The target is a bacterial phosphohistidine phosphatase: MKNLLLLRHAKSSWDHPENSDFERPLAPRGEKVLPVMGKVLEAMEPSVEKVFSSPAVRALETSRGVIREISNPPELVEYPPLYLAELSVFLQLTHSLSPELECVMFVGHNPGMESFCDWLCFGQQSGSTSLRTANLVWLELEIEDWKDTTQGCAVLRALLPSRLMKALF

The starting design is a 70-residue minibinder: SERYIFVLRMEKGQTDERMDLVRLLLSFGFQVIVIVRRSKFSEEEIDKIRAEVEEIASPDNPVEVRVRDN

The predicted pose of the binder on its target:
């Protein structure tokens, strides 16, 4: 059994049209969610051991903001292929994970993240999962090694919507 | 019903905050499993946590304590 977390970056800003998409930062509302999300992640069993983040500014700001609240923080790895990644990139990354890791989080973008979640849970890219900004998905993969990850191998343990995080303010 | 399950680790010095999170998760329709480690809590503290959880627990609030030795 392996635990995979999928985190869509927090709400980003469109206030700076001079920025490229890569450089687009979090909005203030998106920043406010991060400490609460970090506390939720810290309370989770098992603990997150490693985080792979898209290098986009909004994804790194999300990753750094949530990790900052964790007393024994996971390692954060910037993983350039996660920028606007399709399903195949998420799967390649998953297959590459060290067998000793039990709980890993990916921070990235839609629609690829929703597609990967749907494919893991239902065996197809059905559009069934709706993963809004700052939503956290907790998947239990019914496998022994990350290299065995395949379609339909996951149970959706939880989807934590951003409105839950806001209620903790 | 089919509920999302949140497995929550209880932490010494944060019991009130963690119980607030338990109540919130239940209000969103989650099932909650509270992990308590004997290495971090006395038997009296474990009994208190069990009592608080039992006061909350119902068919509409599925929450339970699981004690682990380490």
């Amino acid at each position: 059994m392996k635990n995979l977390l999928l985190l869509r970056h927090a709400k980003s800003s469109w206030d700076h049209p001079e920025n490229s998409d890569f450089e687009r930062p979090l909005a203030p509302r998106g920043e406010k969610v991060l400490p609460v999300m970090g506390k939720v992640l810290e309370a989770m069993e098992p603990s997150v051991e490693k985080v792979f983040s898209s290098p986009a500014v909004r994804a790194l700001e999300t990753s750094r903001g949530v990790i900052r609240e964790i007393s024994n923080p996971p390692e954060l790895v910037e993983y350039p292929p996660l920028y606007l990644a399709e399903l195949s990139v998420f799967l390649q990354l998953t297959h590459s994970l060290s067998p000793e890791l039990e709980c890993v989080m990916f921070v990235g973008h839609n629609p690829g993240m929703e597609s990967f979640c749907d494919w893991l849970c239902f065996g197809q890219q059905s559009g069934s999962t709706s993963l809004r900004t700052a939503n956290l998905v907790w998947l239990e993969l019914e496998i022994e090694d990350w290299k065995d990850t395949t379609q339909g191998c996951a149970v959706l343990r939880a989807l934590l919507p951003s409105r839950l995080m806001k209620a903790l303010f | 019903s089919e509920r999302y399950i949140f497995v929550l680790r209880m932490e010494k010095g944060q019991t009130d905050e963690r119980m607030d999170l338990v109540r919130l998760l239940l209000s969103f329709g989650f099932q909650v499993i509270v992990i308590v480690r004997r290495s971090k809590f006395s038997e009296e503290e474990i009994d208190k946590i069990r009592a608080e959880v039992e006061e909350i627990a119902s068919p509409d609030n599925p929450v339970e304590v699981r004690v682990r030795d380490n």

The binder's first strand hydrogen-bonds to the backbone of target Ala43, Glu45 and Arg157, and sets Phe6 against target Val40, Met44, Trp138 and Leu160. Its first helix covers target Leu164, Ala167 and Leu168. All structures and binding outcomes here are computed predictions, with nothing measured in an experiment.

Problem: In which direction do Y4T, R9T and L24F push binding?

Solution: Sharply downward, in the prediction. In the parent, Tyr4 lies along target residues 156 to 159, Arg9 pairs with target Glu45, and Leu24 meets the target helix. The variant cannot be placed reliably, so the damage is hard to trace.

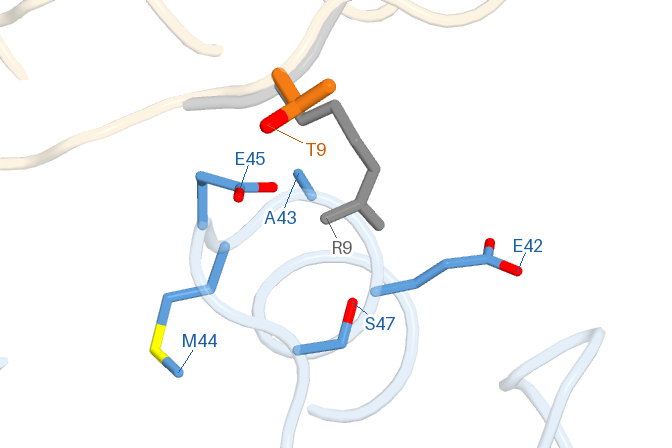
R9T laid onto the parent's pose (old side chain gray, new orange), with target residues Glu42 to Glu45 and Ser47 in blue. The close-ups each come from a single predicted structure, whose polar contacts are dashed; the text follows the consensus of the predictions, so the two can differ.

Problem: Would L8M, R9L and R68H be a step backward?

Solution: Yes, predicted binding worsens greatly, and no dependable pose emerges. Binder Leu8 rests on target Ala43 in the parent, while Arg68 only grazes target Glu45. Leucine cannot reproduce Arg9's salt bridge or side-chain hydrogen bonds, a plausible cost.

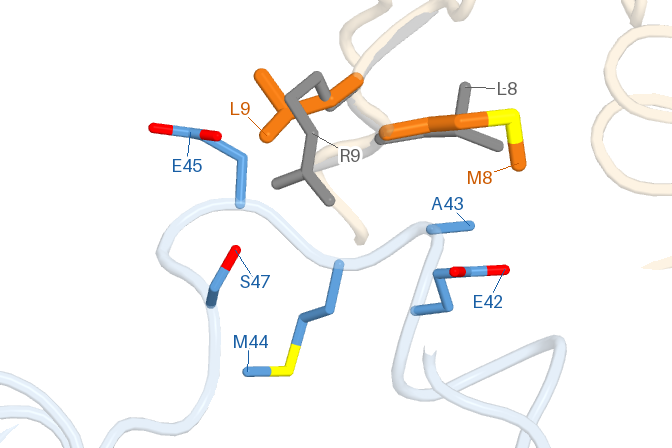
R9L and L8M on the parent's pose, beside target Glu42 to Glu45 and Ser47.

Problem: Are R18I, F28M and I35H tolerated without loss of affinity?

Solution: No, much of the predicted affinity is lost. The original side chains touch the target at Ala43, at Arg163 and Leu164, and at Glu45, respectively. Where their replacements sit is uncertain.

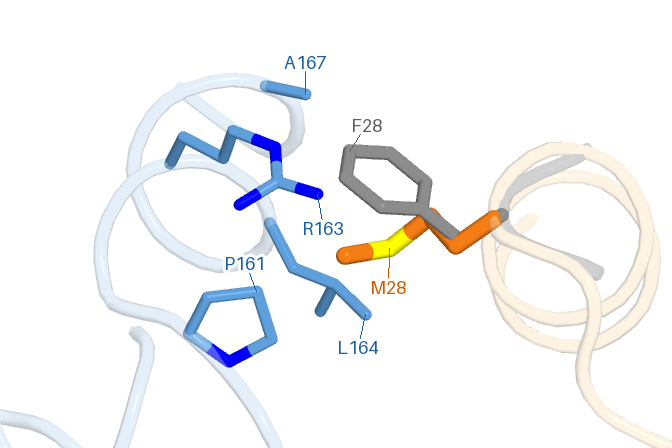
F28M on the parent's pose, near target Arg163, Leu164 and Ala167.

Problem: Do I5W, L8E and I35K improve complementarity with the target?

Solution: No, computed binding is far worse, with no trustworthy pose. Binder Ile5 holds target Arg157 through the backbone, which tryptophan could in principle also do. The other swaps put charges where greasy side chains met target Ala43 and Glu45, which may be costly.

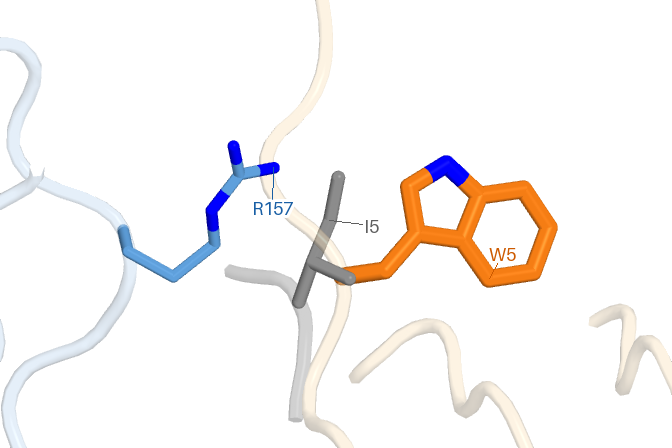
I5W on the parent's pose, next to target Arg157.

Problem: Which way do I5E, V7S and I35V move binding?

Solution: Upward, by prediction, and this variant becomes the parent. On the binder's first strand, Glu5 adds a salt bridge to target Arg157, while Ser7 gains hydrogen bonds to that arginine and the target's Glu45 backbone. Binder Val35 still touches Glu45, though Leu21 leaves target Leu168. The gain probably comes from adding polar contacts while keeping the backbone pairing.

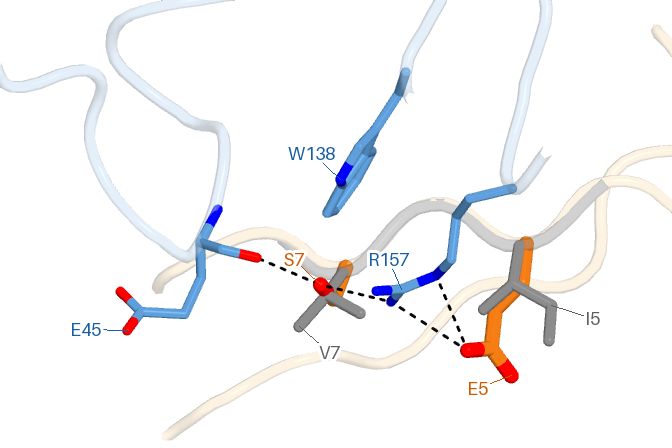
V7S and I5E with target Glu45, Trp138 and Arg157.

Problem: Would Q14N, F28E and E44G set the binder back?

Solution: Yes, modelled binding falls steeply. In the first helix, Glu28 trades aromatic packing for a salt bridge with target Arg163 and still touches target Leu164, but binder Phe30 loses its hold on that leucine. Binder positions 14 and 44 make no lasting contact, although glycine may destabilize the second helix. A new salt bridge is no guarantee of a better design.

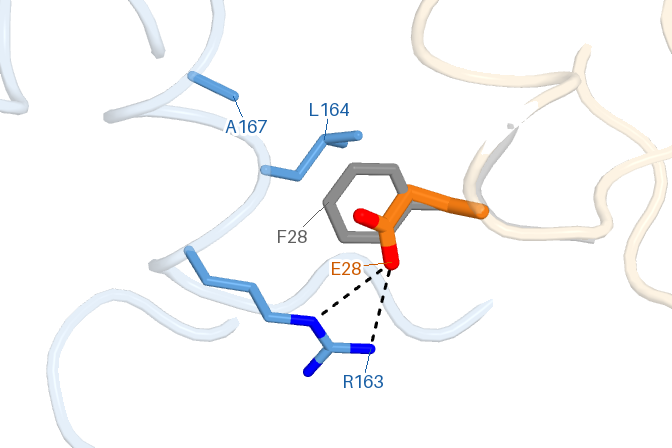
F28E with target Arg163, Leu164 and Ala167.

Problem: Can the binder take F6M, V22A and D47E without losing affinity?

Solution: No, predicted affinity drops. Met6 keeps target Met44 and Leu160 and adds Ala158, but misses Val40 and Trp138, suggesting that a ring fills this hydrophobic patch better. Binder positions 22 and 47 lie off the interface.

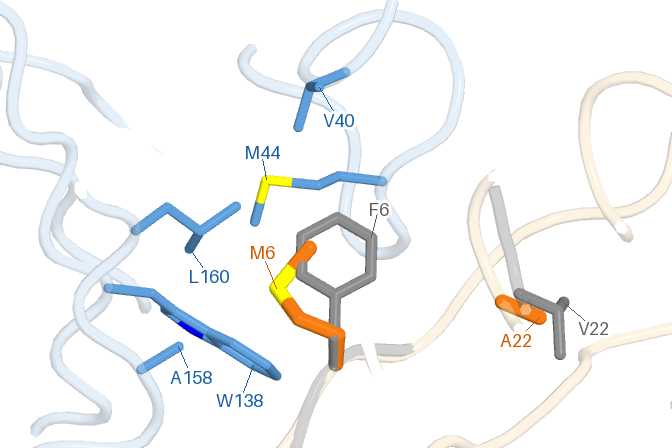
F6M and V22A, with target Val40, Met44, Trp138, Ala158 and Leu160.

Problem: Do R18I, F28Y and F30V make for a better fit?

Solution: No, predicted binding is much weaker. Tyr28 adds a hydrogen bond to the backbone of target Arg163, but Ile18 hardly reaches target Ala43, and Val30 gives up the ring's packing against target Leu160 and Leu164. The shorter side chains probably leave gaps.

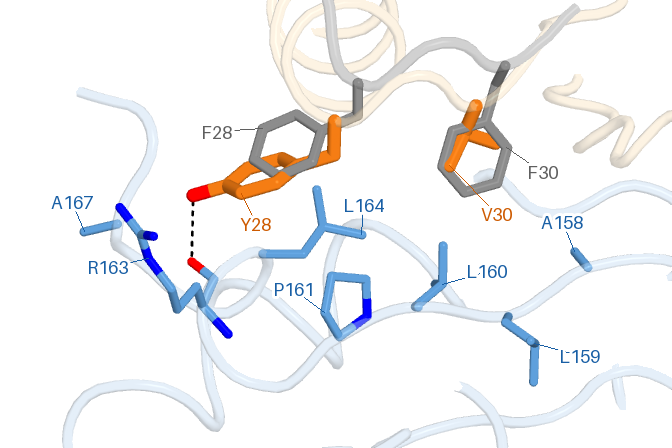
F28Y and F30V near target Leu159, Leu160, Arg163 and Leu164.

Problem: In which direction do L8K, R18H and L24M push binding?

Solution: Far downward in the model, which finds no convincing pose. The swaps alter the side chains resting on target Ala43 and the leucine against target Leu164, Ala167 and Leu168. Their effects cannot be separated.

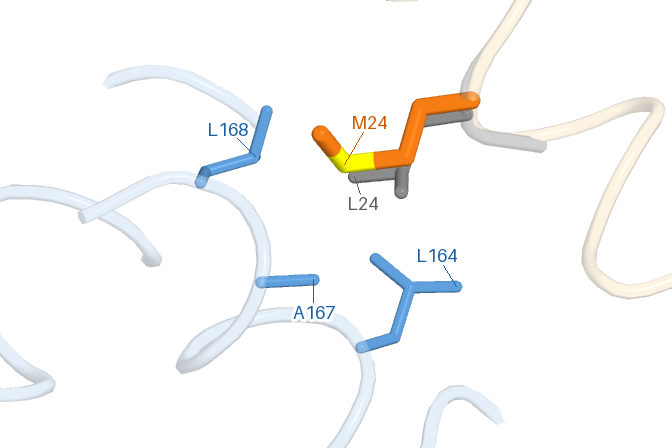
L24M on the parent's pose, facing target Leu164, Ala167 and Leu168.

Problem: Would E5R, R9E and R37D be a step backward?

Solution: Yes, a large one for predicted binding, and the pose becomes unreliable. Each swap reverses a charge in a salt bridge. In the parent's arrangement, Arg5 would face target Arg157, and Glu9 and Asp37 would face target Glu45, so repulsion is a likely cause.

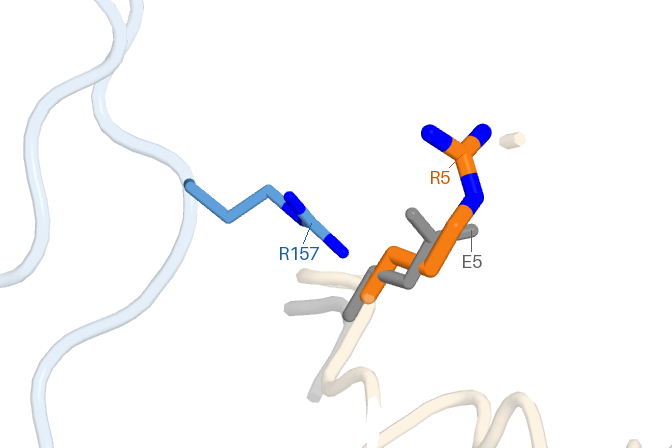
E5R on the parent's pose, beside target Arg157.

Problem: Are M19F, L24K and V34A tolerated without loss of affinity?

Solution: Yes, and predicted affinity even improves, making this the new parent. Lys24 gives up target Leu164 and Ala167 but lies against Leu168 and hydrogen-bonds to its backbone, a job suited to a long chain with a polar tip. Binder Leu21 and Leu25 now reach Leu168 too, and Leu21 adds target Phe169, while binder Glu5 and Leu8 loosen somewhat. Phe19 and Ala34 have no steady target contact, but may help the binder's helix settle differently.

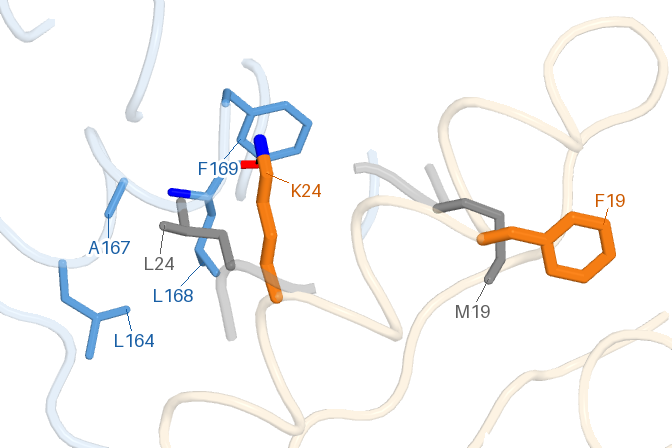
L24K and M19F, with target Leu164, Ala167, Leu168 and Phe169.

Problem: Do R3K, F28E and D69N improve complementarity?

Solution: No, computed binding is about unchanged, and the parent stays. Glu28 only brushes target Leu164, Ala167 and Leu168, where Phe28 packed, and binder Lys24 loses its hydrogen bond. The other swaps are in loops off the interface. The contacts do not explain why this costs so little, but F28E is evidently bearable in some settings.

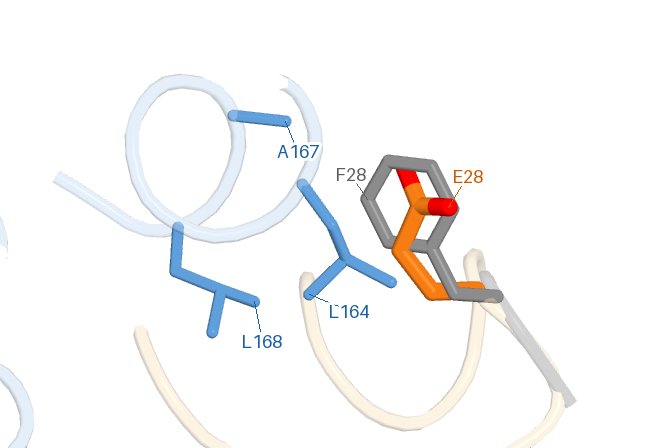
F28E with target Leu164, Ala167 and Leu168.

Problem: Where do S7R, R9K and Q31R take binding?

Solution: Nowhere much; the prediction stays put, and so does the parent. Arg7 gains a salt bridge to target Glu140 but sits near the like charge of target Arg157. Lys9 loses the bridge to target Glu45 yet keeps hydrogen bonds to target Glu42, Ala43 and Ser47. Binder position 31 stays clear of the target, and the gains and losses may cancel.

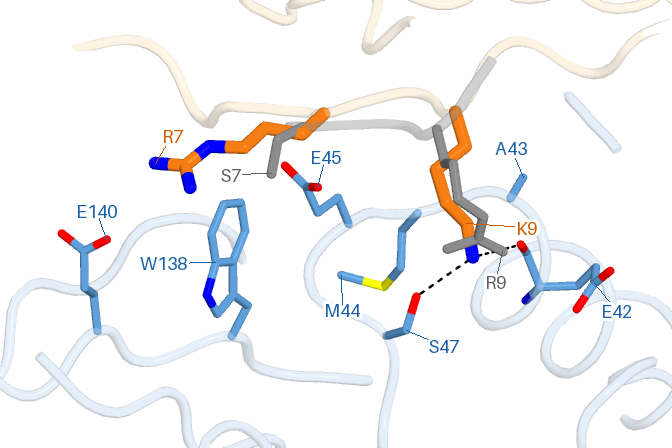
R9K and S7R among target Glu42 to Glu45, Ser47, Trp138 and Glu140.

Problem: Would S7N, K24Y and F30Y set the binder back?

Solution: Yes, expected binding is far poorer, with no secure placement. Binder Ser7 and Lys24 both make hydrogen bonds that bulkier replacements may miss, and Tyr30 would bring a hydroxyl toward target Leu160 and Leu164.

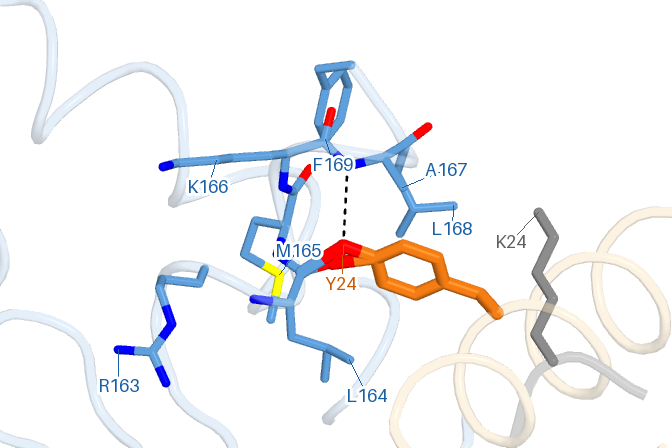
K24Y beside target residues Arg163 to Phe169.

Problem: Does affinity survive F6Y, R9D and F30G?

Solution: No, predicted affinity falls heavily, and the pose is uncertain. Tyr6 would add a polar group to a hydrophobic patch, Asp9 would confront target Glu45, and Gly30 has no side chain to cover target Leu160 and Leu164. Any of these could hurt.

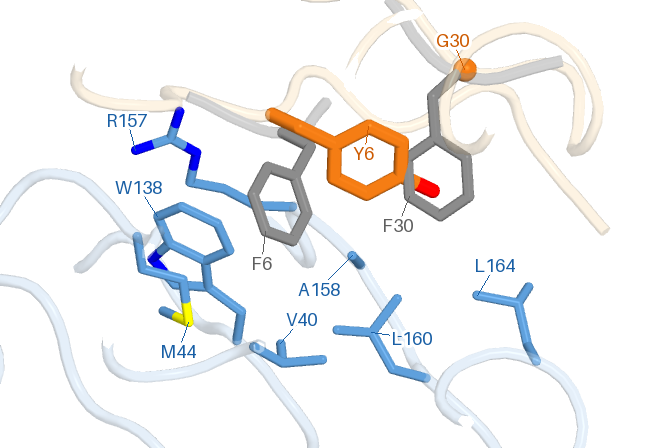
F6Y and F30G on the parent's pose, near target Val40, Met44, Trp138, Leu160 and Leu164.

Problem: Do L8F, R18D and I33A improve the fit?

Solution: No, modelled binding worsens greatly. Phe8 only skims the target, as Leu8 did, and Asp18 loses target Ala43. Binder Phe6 also shifts from target Met44 and Trp138 toward Phe169. Position 33 makes no steady contact, so any effect of that alanine probably acts through the binder's fold.

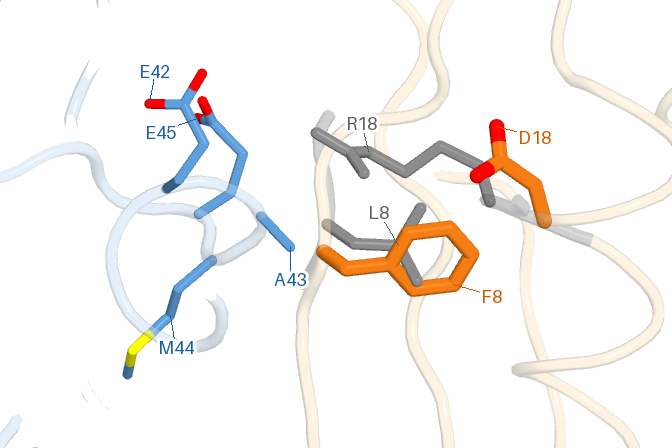
L8F and R18D with target Glu42 to Glu45.

Problem: Which way do S7Q, L8Y and K24E push binding?

Solution: Steeply downward, as predicted. Tyr8 gains packing against target Ala43, but Gln7 loses serine's hydrogen bond to target Arg157, and Glu24 loses lysine's bond to the backbone of target Leu168. Binder Phe6 also leaves target Trp138. The added packing apparently cannot compensate.

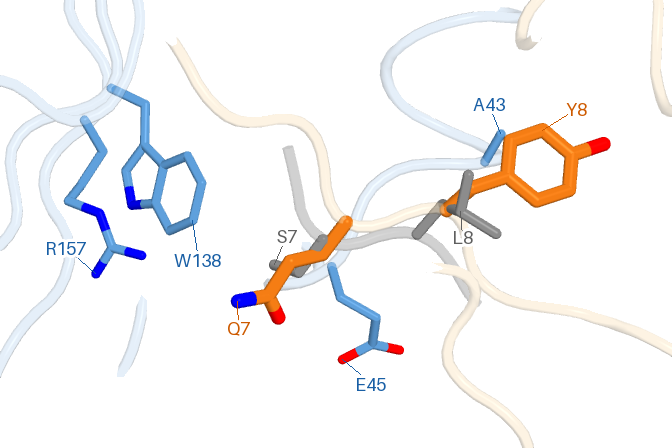
S7Q and L8Y with target Ala43, Glu45, Trp138 and Arg157.

Problem: Would Y4R, F6V and R18E be a step backward?

Solution: Yes, predicted binding is far worse, and no reliable pose is found. The binder loses the rings that cover target residues 156 to 160 and the Met44 patch, and reverses a charge beside target Ala43. Lost hydrophobic packing is a reasonable suspect.

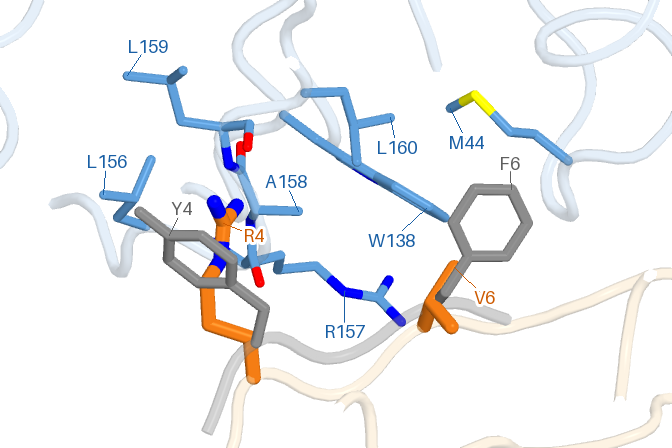
Y4R and F6V on the parent's pose, with target Met44, Trp138 and Leu156 to Leu160.

The best design carries I5E, V7S, M19F, L24K, V34A and I35V. It has a confidently modelled interface and is predicted to bind far better than the start.

Its sequence is: SERYEFSLRMEKGQTDERFDLVRKLLSFGFQVIAVVRRSKFSEEEIDKIRAEVEEIASPDNPVEVRVRDN

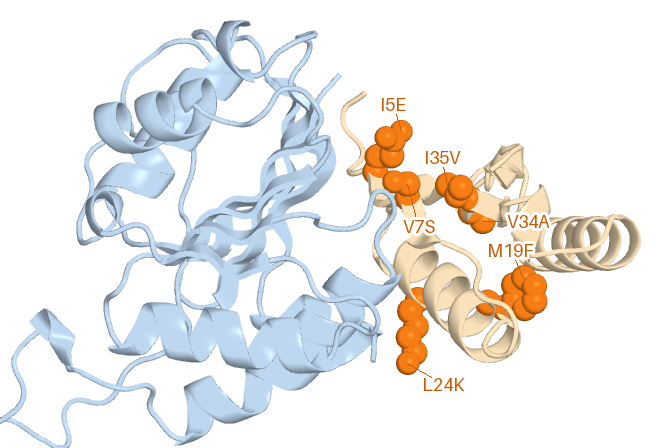
The final complex, with the target pale blue, the binder pale orange and side chains that differ from the start as orange spheres.

What does this target want? Every swap came in company, so lessons about single positions are inferences. The predictions favor a binder strand paired with the backbone of target Ala43, Glu45 and Arg157, with side chains that match the local charges. Glu5 and a small, polar Ser7 suit target Arg157, while binder Arg9, Arg37 and Arg68 surround target Glu45. Lysine appears workable at position 9, but variants with neutral or acidic residues there fare badly.

For packing, the predictions favor Tyr4, Phe6 and Phe30 on the target's hydrophobic surface, and a long Arg18 reaching target Ala43. Binder Leu21, Lys24 and Leu25 gather around target Leu168, with the lysine donating a hydrogen bond to its backbone. Binder Phe28 packs there too, but seems more negotiable. The changes to avoid, by these predictions, are shrinking the aromatic side chains at 4, 6 and 30, adding hydroxyls at 6 or 30, shortening Arg18, and placing like charges opposite target Glu45 or Arg157.